Edits to a nanobody directed at an archaeal DUF424 family protein

A tryptophan on one of the target's strands is the landmark of this site, which also takes in a helical phenylalanine and tyrosine, several isoleucines and a few lysines. The target is a DUF424 family protein from a Candidatus Bathyarchaeota archaeon, and the binder is a 121-residue nanobody. All structures and binding effects reported here are predictions, not measurements.

Target sequence: MLNNVKTEDKEQAEICIKEWKIGVELIVAICDSELLGRKFSEGKLTIDIKDSFYGNTKASLKYGLERLKKATIANIVGEKIVGAAINEGLILRESVIFINGIPHAQVIR

Starting nanobody: QVQLVESGGRLVQTGGSLRLSCAASGDTLSLDIMGWFRQAPGKEREFVAAISRDGTYTYYADSVAGRFTISRDNAKNTVALQMNSLKPEDTAIYYCAAARSVDSGEDSAYWGQGTQVTVSS

Folding the sequences together gives this model.
């Protein structure tokens, strides 16, 4: 089912997502879709948004938020996913760092 | 399939350091996230640390952040846990774990048999 995204979800393909499960831990990596494959640096801080970690499975922002709610460990990057996660109360604004204007957050529950 | 073998667990004093190692063998090409979990007597197994395939992303439980460092050597198919500033509450059996990519959607984690770490007062 994850590989058969509905037409509406494809047209709203706003994020890329990849997941891993180890025991009870669900690890989720999400980026805004337009950021995939890009690298940003500011001073000593660098973020490299690789498809090997953030995946190339595209999905809606709504789907990403649903998976983020279930994650016990998450890594998210981009204005869309980070902003939505803050609005949903899934991450704290204080946990967000910016690299060249791009927001990034790591969550461990 | 895949075998994970931990080593390095022993008795150390509070404030001491210890390095654990985990060697992976078998069908290791598809291993992705690797990590460490621990289980103290009478407690549930808990997450300690994890590391991505290329080593770029690391994750630590709050209880060990700043004291433990996870690292990975893909040429040797090993993952290590450097444990500094050890406390009695770090006493546990430490298990190595590894997951394949999630394309299948299955819980495809592999576990080692564990190595005992004991931190004395």
């Amino acid at each position: 089912m994850l590989n058969n995204v509905k037409t509406e979800d494809k047209e709203q393909a706003e994020i890329c997502i990849k997941e891993w499960k180890i025991g009870v831990e669900l690890i989720v990596a999400i980026c805004d879709s337009e950021l995939l494959g890009r690298k940003f640096s500011e001073g000593k801080l660098t973020i490299d948004i690789k498809d090997s970690f953030y995946g190339n499975t595209k999905a809606s922002l709504k789907y990403g938020l649903e998976r983020l709610k279930k994650a016990t460990i998450a890594n998210i990057v981009g204005e869309k996913i980070v902003g939505a996660a803050i609005n949903e109360g899934l991450i704290l604004r204080e946990s967000v760092i910016f690299i060249n204007g791009i927001p990034h957050a790591q969550v461990i529950r | 399939q895949v075998q994970l073998v931990e080593s390095g667990g022993r008795l150390v004093q509070t404030g001491g350091s210890l390095r654990l190692s985990c060697a992976a063998s078998g069908d290791t090409l598809s291993l992705d996230i690797m990590g460490w979990f621990r289980q103290a007597p009478g407690k549930e197994r808990e997450f300690v640390a994890a590391i991505s395939r290329d080593g770029t992303y690391t994750y630590y439980a709050d209880s060990v952040a700043g004291r433990f460092t996870i690292s990975r050597d893909n040429a040797k198919n090993t993952v290590a846990l450097q444990m500094n500033s050890l406390k009695p509450e770090d006493t546990a059996i430490y298990y190595c774990a590894a997951a394949r990519s999630v394309d299948s959607g299955e819980d495809s984690a592999y576990w080692g048999q564990g190595t005992q770490v004991t931190v004395s007062s």

Numbering is sequential along each chain and follows no antibody scheme. At the start, binder D32 and I33 in CDR1 flank target W20, while CDR2 covers target F53, Y54, I73 and N75. Binder A99 and A109 in CDR3 join framework F37 and W111 around target I22. All edits are to the binder. Each mutant is built on and compared with the template, the best design so far, and its edits are discarded unless it becomes the new template.

Mutant 1. Predicted affinity following Y57F increases, and this mutant becomes the template. In CDR2, Y57 hydrogen-bonds to target Y54 and the backbone of target D48. F57 gives up these bonds, keeps the ring against target F53, Y54 and N75, and adds target I47, although binder Y59 loses touch with target F53. This largely nonpolar patch seems to gain more from a plain ring than from a buried hydroxyl.

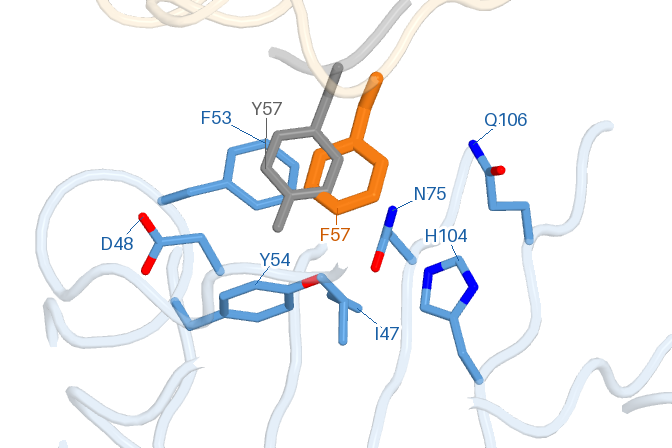
Y57F near target I47, D48, F53, Y54 and N75, with the old side chain gray, the new one orange and target residues blue. Each close-up shows one of several predicted models, with close polar atoms joined by dashes; the discussion ignores those that don't recur across predictions.

Mutant 2. D32I, I33F and D107Q together are a probable severe impairment. No reliable bound arrangement emerges. In the template, D32 forms a salt bridge with target K18 and a hydrogen bond with W20, I33 lies against target W20 and I22, and D107 in CDR3 only grazes the surface. Lost charge pairing or crowding by the new ring could be responsible.

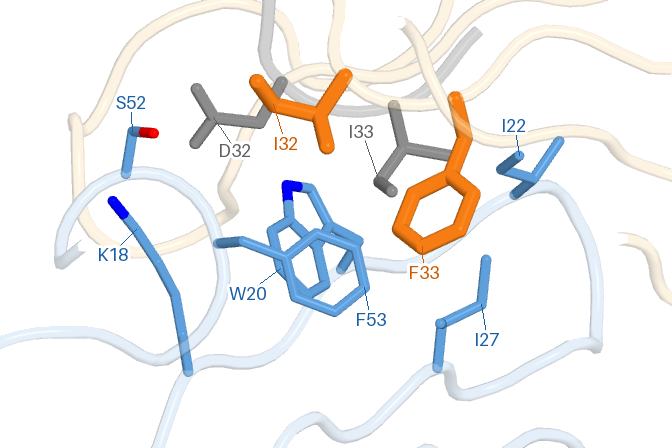
I33F and D32I with target K18, W20, I22, I27, S52 and F53.

Mutant 3. The A109S variant is predicted to engage the target about as strongly as the template does. The methyl group of A109 rests on target I22, whereas serine only brushes target K21, I22 and G23. This small CDR3 contact apparently contributes little.

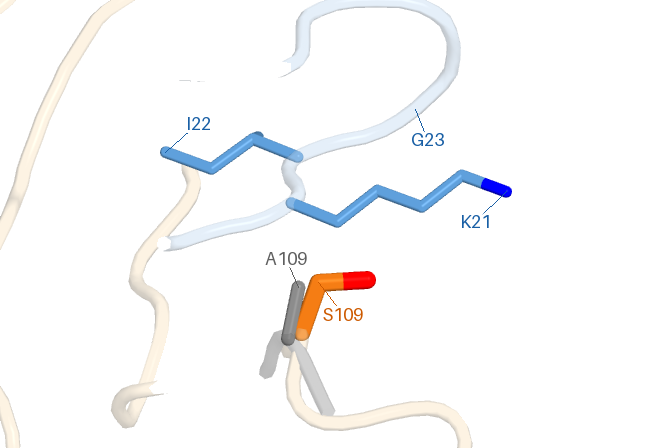
A109S beside target K21, I22 and G23.

Mutant 4. Computed affinity following D54L decreases. D54 in CDR2 forms a salt bridge with target K50. Leucine still touches the lysine but cannot pair with its charge, which is the likely cost.

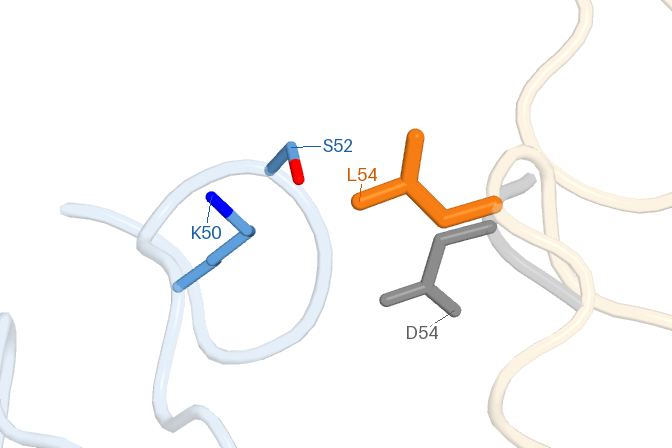
D54L with target K50 and S52.

Mutant 5. S101G is a probable wash for binding. S101 in CDR3 leans on target K18 and W20, and glycine keeps only a glancing contact with that strand. The serine side chain appears dispensable.

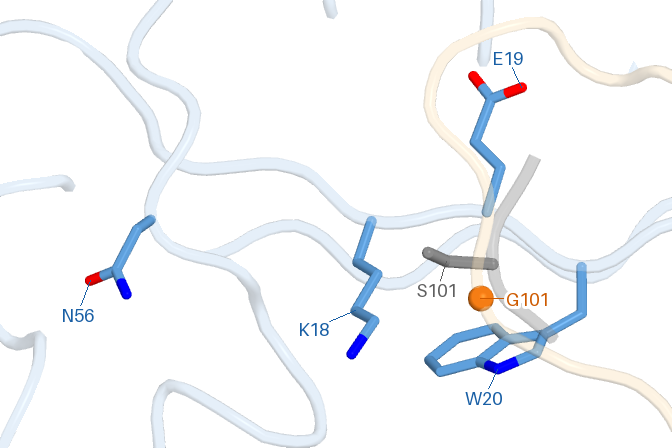
S101G near target K18, E19, W20 and N56.

Mutant 6. The D54K, F57L variant is expected to bind far less strongly than the template. Its placement on the target is too uncertain to describe. D54K puts a positive charge where aspartate pairs with target K50, and F57L removes the ring from the patch around target F53. Repulsion is plausible, but the two effects are not separated.

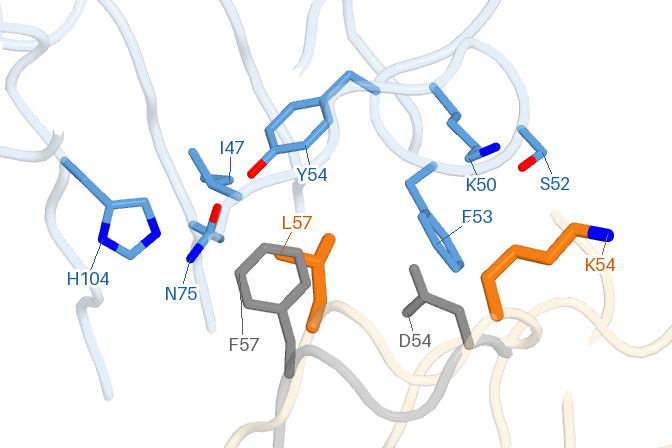
F57L and D54K with target I47, K50, F53, Y54 and N75.

Mutant 7. Predicted affinity following F57L, Y59W and S101Y is roughly maintained. L57 keeps target F53 and N75 but loses I47 and Y54. W59, also in CDR2, extends the tyrosine's contacts with target I73 and Q106 to F53, N75 and I108. Y101 touches only target K18, binder I33 gains target F53, and binder V102 loses a backbone hydrogen bond to target E19. The larger ring at 59 may offset the smaller side chain at 57.

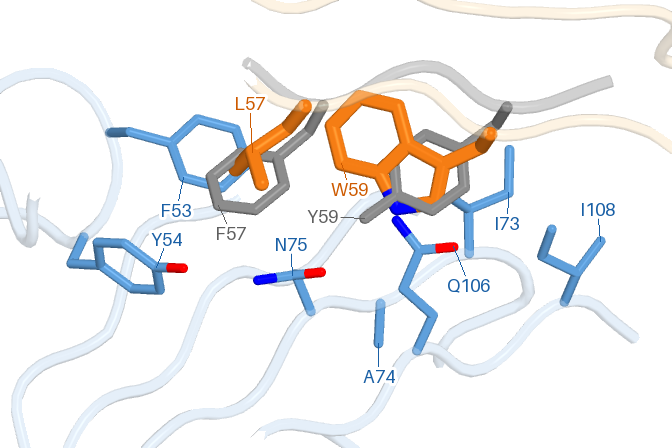
Y59W and F57L among target F53, Y54, I73, N75, Q106 and I108.

Mutant 8. Y59N, S101H and E106D amount to a probable large impairment. N59 still reaches target I73 and Q106, H101 keeps target K18 but not W20, and binder I33 gains target F53. Binder position 106 makes no stable contact before or after. These shifts do not explain so large a drop, although a small amide is presumably a poorer cover for isoleucine than a ring.

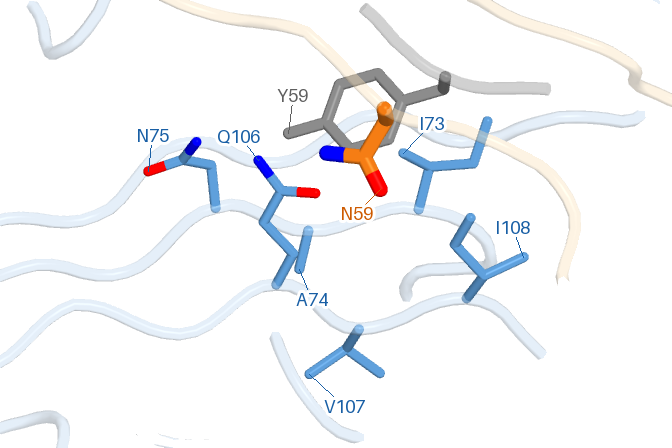
Y59N facing target I73, N75, Q106 and I108.

Mutant 9. The F57K, A99V variant is modelled as binding much more weakly than the template. No dependable complex is obtained. Lysine would bring a charge into the nonpolar patch at target I47, F53 and Y54, and valine adds bulk where A99 fits against target W20 and I22. Either could be disruptive.

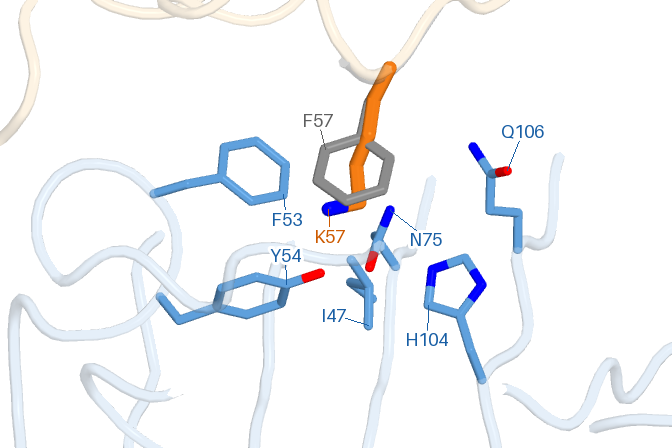
F57K laid onto the earlier design's pose, with target I47, F53, Y54 and N75.

Mutant 10. Expected affinity following Y59L, D107E and S108F decreases. L59 retains target I73 and Q106, while binder positions 107 and 108 lose their faint contact near target K21. Binder I33 leaves target I22, and binder D54 gains a hydrogen bond to target S52. Leucine may fit less well than a flat ring, but no single edit can be blamed.

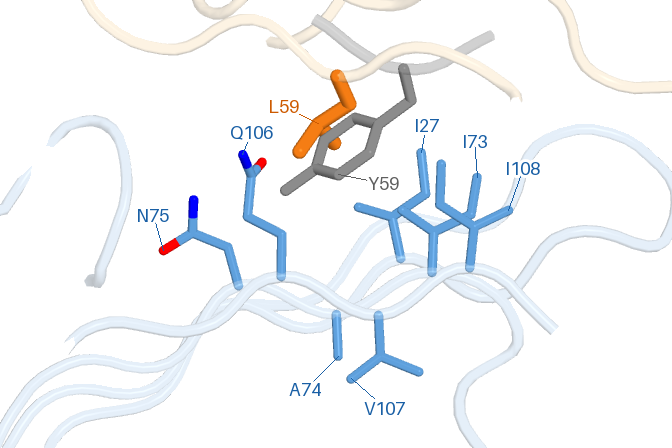
Y59L with target I27, I73, N75, Q106 and I108.

Mutant 11. I33V, Y59N and D107N are predicted to impair binding greatly. The shorter V33 keeps target W20 but not I22. N59 stays on target I73 and exchanges Q106 for a hydrogen bond to N75. N107 has no lasting contact, and binder D54 settles closer against target K50. As in mutant 8, asparagine at 59 accompanies a large loss, suggesting that a polar bond does not replace the ring.

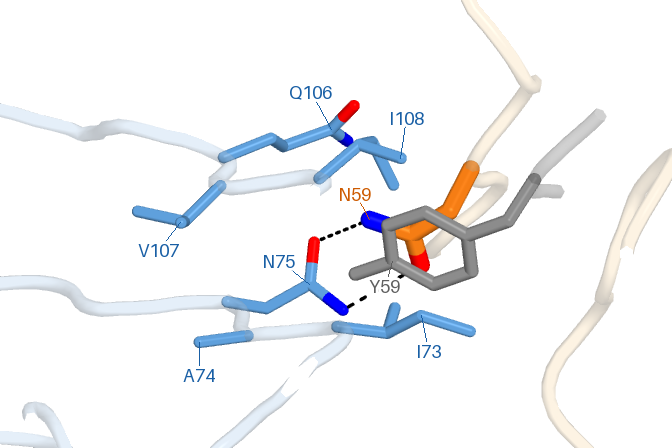
Y59N beside target I73, A74, N75 and Q106.

Mutant 12. The S52N, Y59F, S101G variant is predicted to engage the target more strongly than the template, and replaces it. F59 adds target N75 and I108 to I73 and Q106. N52 in CDR2 touches target F53 just as serine does, and G101 again loosens the contact with target K18 and W20. Since S101G alone is neutral, the gain probably comes from CDR2. The wider reach of F59 is suggestive, though N52 may contribute.

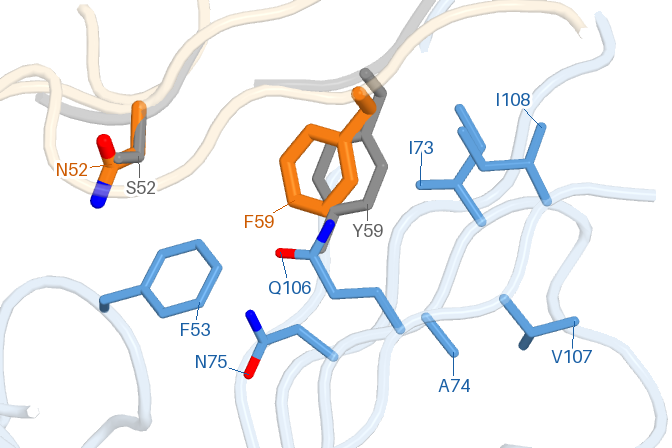
Y59F and S52N with target F53, I73, N75, Q106 and I108.

Mutant 13. Computed affinity following D54F and V102F decreases. F54 lies along target K50 without the salt bridge. F102 in CDR3 keeps the backbone hydrogen bond to target E19 and adds side-chain contact there, while binder D32 loses its hydrogen bond to target W20. The result agrees with mutant 4, where removing the charge at 54 is enough to do harm.

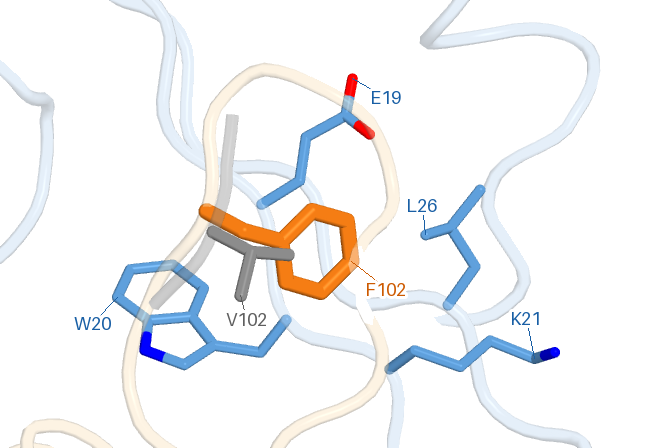
V102F near target E19, W20, K21 and L26.

Mutant 14. D32E with A109R is a probable major impairment. E32 stays against target W20 but turns toward S52 and F53, trading the K18 salt bridge and W20 hydrogen bond for a hydrogen bond to target S52. R109 spans target K21 and I22, and the backbone of binder R100 gains a bond to target W20. A long, positive side chain beside K21 may displace the loops, but its role is not isolated.

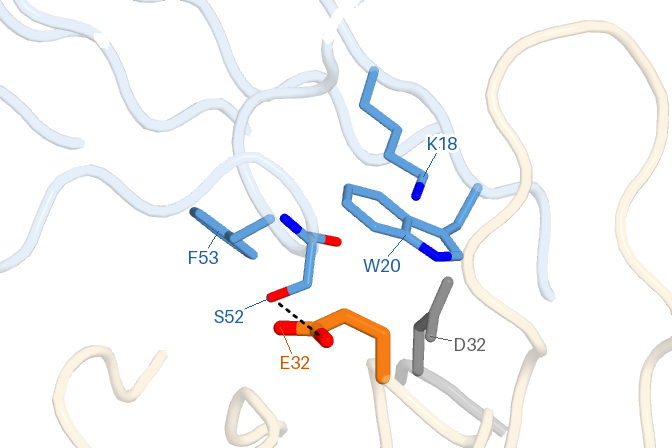
D32E with target K18, W20, S52 and F53.

Mutant 15. The F57T, D107L variant is expected to bind less strongly than the template. F57 by now touches target I47, F53, Y54, N75 and H104, of which threonine retains only F53. L107 reaches target W20 and binder F59 gains target I27, but binder D32 loses its hydrogen bond to W20. The poorly filled patch at 57 is a likely cause.

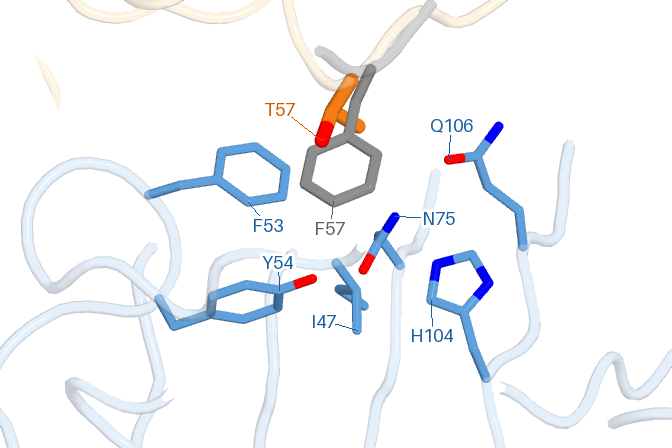
F57T with target I47, F53, Y54, N75 and H104.

Mutant 16. Predicted affinity following D32I, F57W and A109G decreases sharply. I32 touches target W20 and S52 but loses aspartate's polar bonds. W57 keeps only target F53 and N75, suggesting that the larger ring seats badly, and G109 leaves target I22. Binder D54 also approaches the like charge of target D48. New contacts from binder I33 to target I27 and from the binder R100 backbone to target K21 evidently do not compensate.

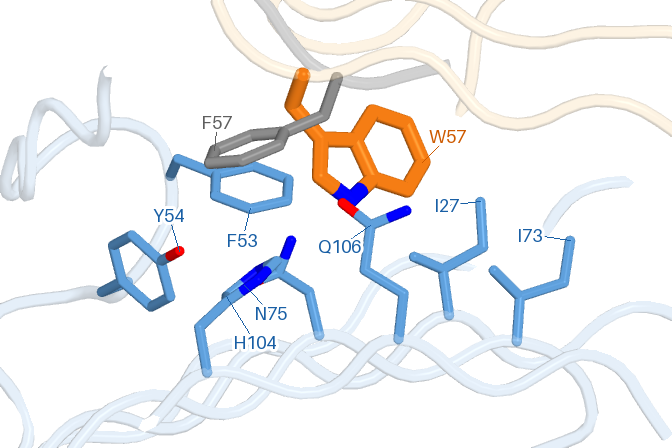
F57W among target I27, F53, Y54, I73, N75 and H104.

Mutant 17. D54L, F57W and F59Y make a probable severe impairment. L54 forfeits the salt bridge to target K50, and W57 again misses target I47, Y54 and H104. Y59 loses target N75, and binder T58 loses its backbone hydrogen bond to target Q106. D54L is unfavorable alone, and the ring changes probably compound the loss.

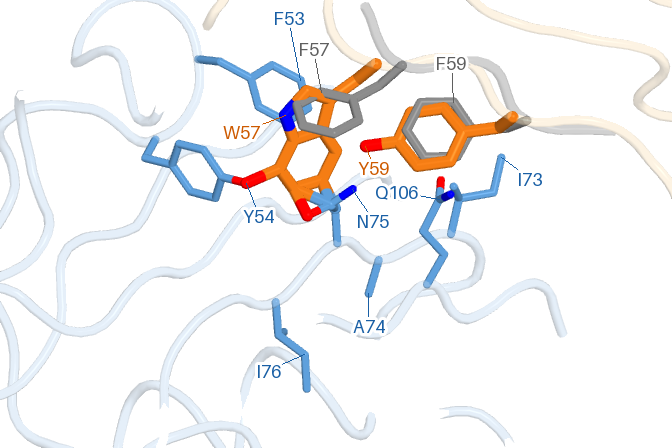
F57W and F59Y with target F53, Y54, I73, N75 and Q106.

Mutant 18. The F59Y, R100E, S104G variant is modelled as engaging the target less strongly than the template. Restoring the hydroxyl at 59 coincides with the loss of target N75 and I108. In CDR3, position 104 stays clear of the target and position 100 remains marginal, though E100 now skirts acidic target E19. The result fits a preference for phenylalanine at 59 without establishing it.

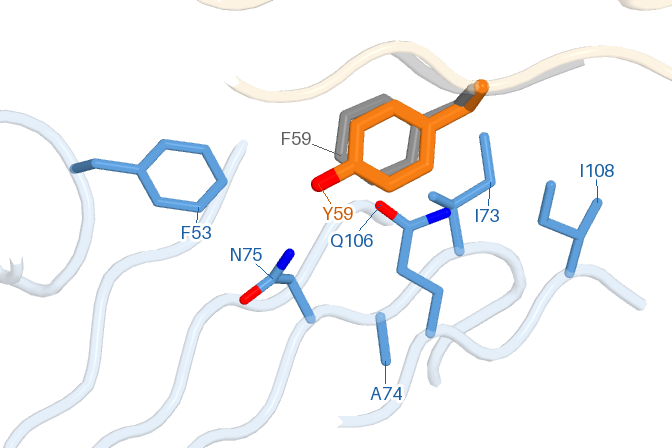
F59Y with target F53, I73, N75, Q106 and I108.

Mutant 19. Predicted affinity following D32E and S108Q increases, and this mutant becomes the template. Unlike in mutant 14, E32 preserves the salt bridge to target K18 and both the hydrogen bond and the packing with W20. Q108 loses serine's slight contact with target K21, and binder F57 no longer reaches target H104. The contacts do not explain the gain, but glutamate is evidently acceptable at 32 when it keeps these partners.

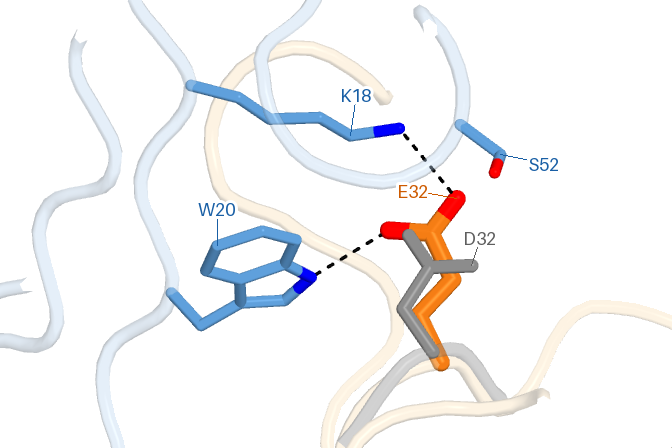
D32E beside target K18, W20 and S52.

Mutant 19 is the best design overall, carrying D32E, S52N, Y57F, Y59F, S101G and S108Q. It is predicted to bind far better than the starting nanobody, and its interface is modelled with confidence.

Final nanobody: QVQLVESGGRLVQTGGSLRLSCAASGDTLSLEIMGWFRQAPGKEREFVAAINRDGTFTFYADSVAGRFTISRDNAKNTVALQMNSLKPEDTAIYYCAAARGVDSGEDQAYWGQGTQVTVSS

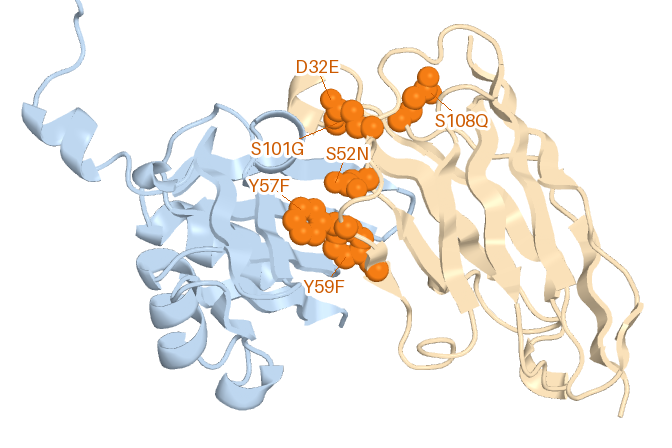
The whole final complex, with the target pale blue, the binder pale orange and side chains that differ from the start as orange spheres.

The predictions favor a binder with an aromatic CDR2 and acidic partners for target K18 and K50. Phenylalanine suits binder position 57, against target I47, F53, Y54 and N75. It also appears to suit position 59, over target I73 and Q106, although that evidence comes from combined edits. Position 54 calls for aspartate facing target K50, and position 32 for an acid that reaches both target K18 and W20. The final model also retains binder I33, F37, A99, A109 and W111 around target W20 and I22, with backbone hydrogen bonds from binder T58 and V102 to target Q106 and E19. Glycine at 101 and serine at 109 are tolerated.

The predictions argue against removing the acid at 54. With less certainty, since other edits accompany them, they also disfavor isoleucine at 32, threonine, lysine or tryptophan at 57, asparagine or leucine at 59, and arginine at 109.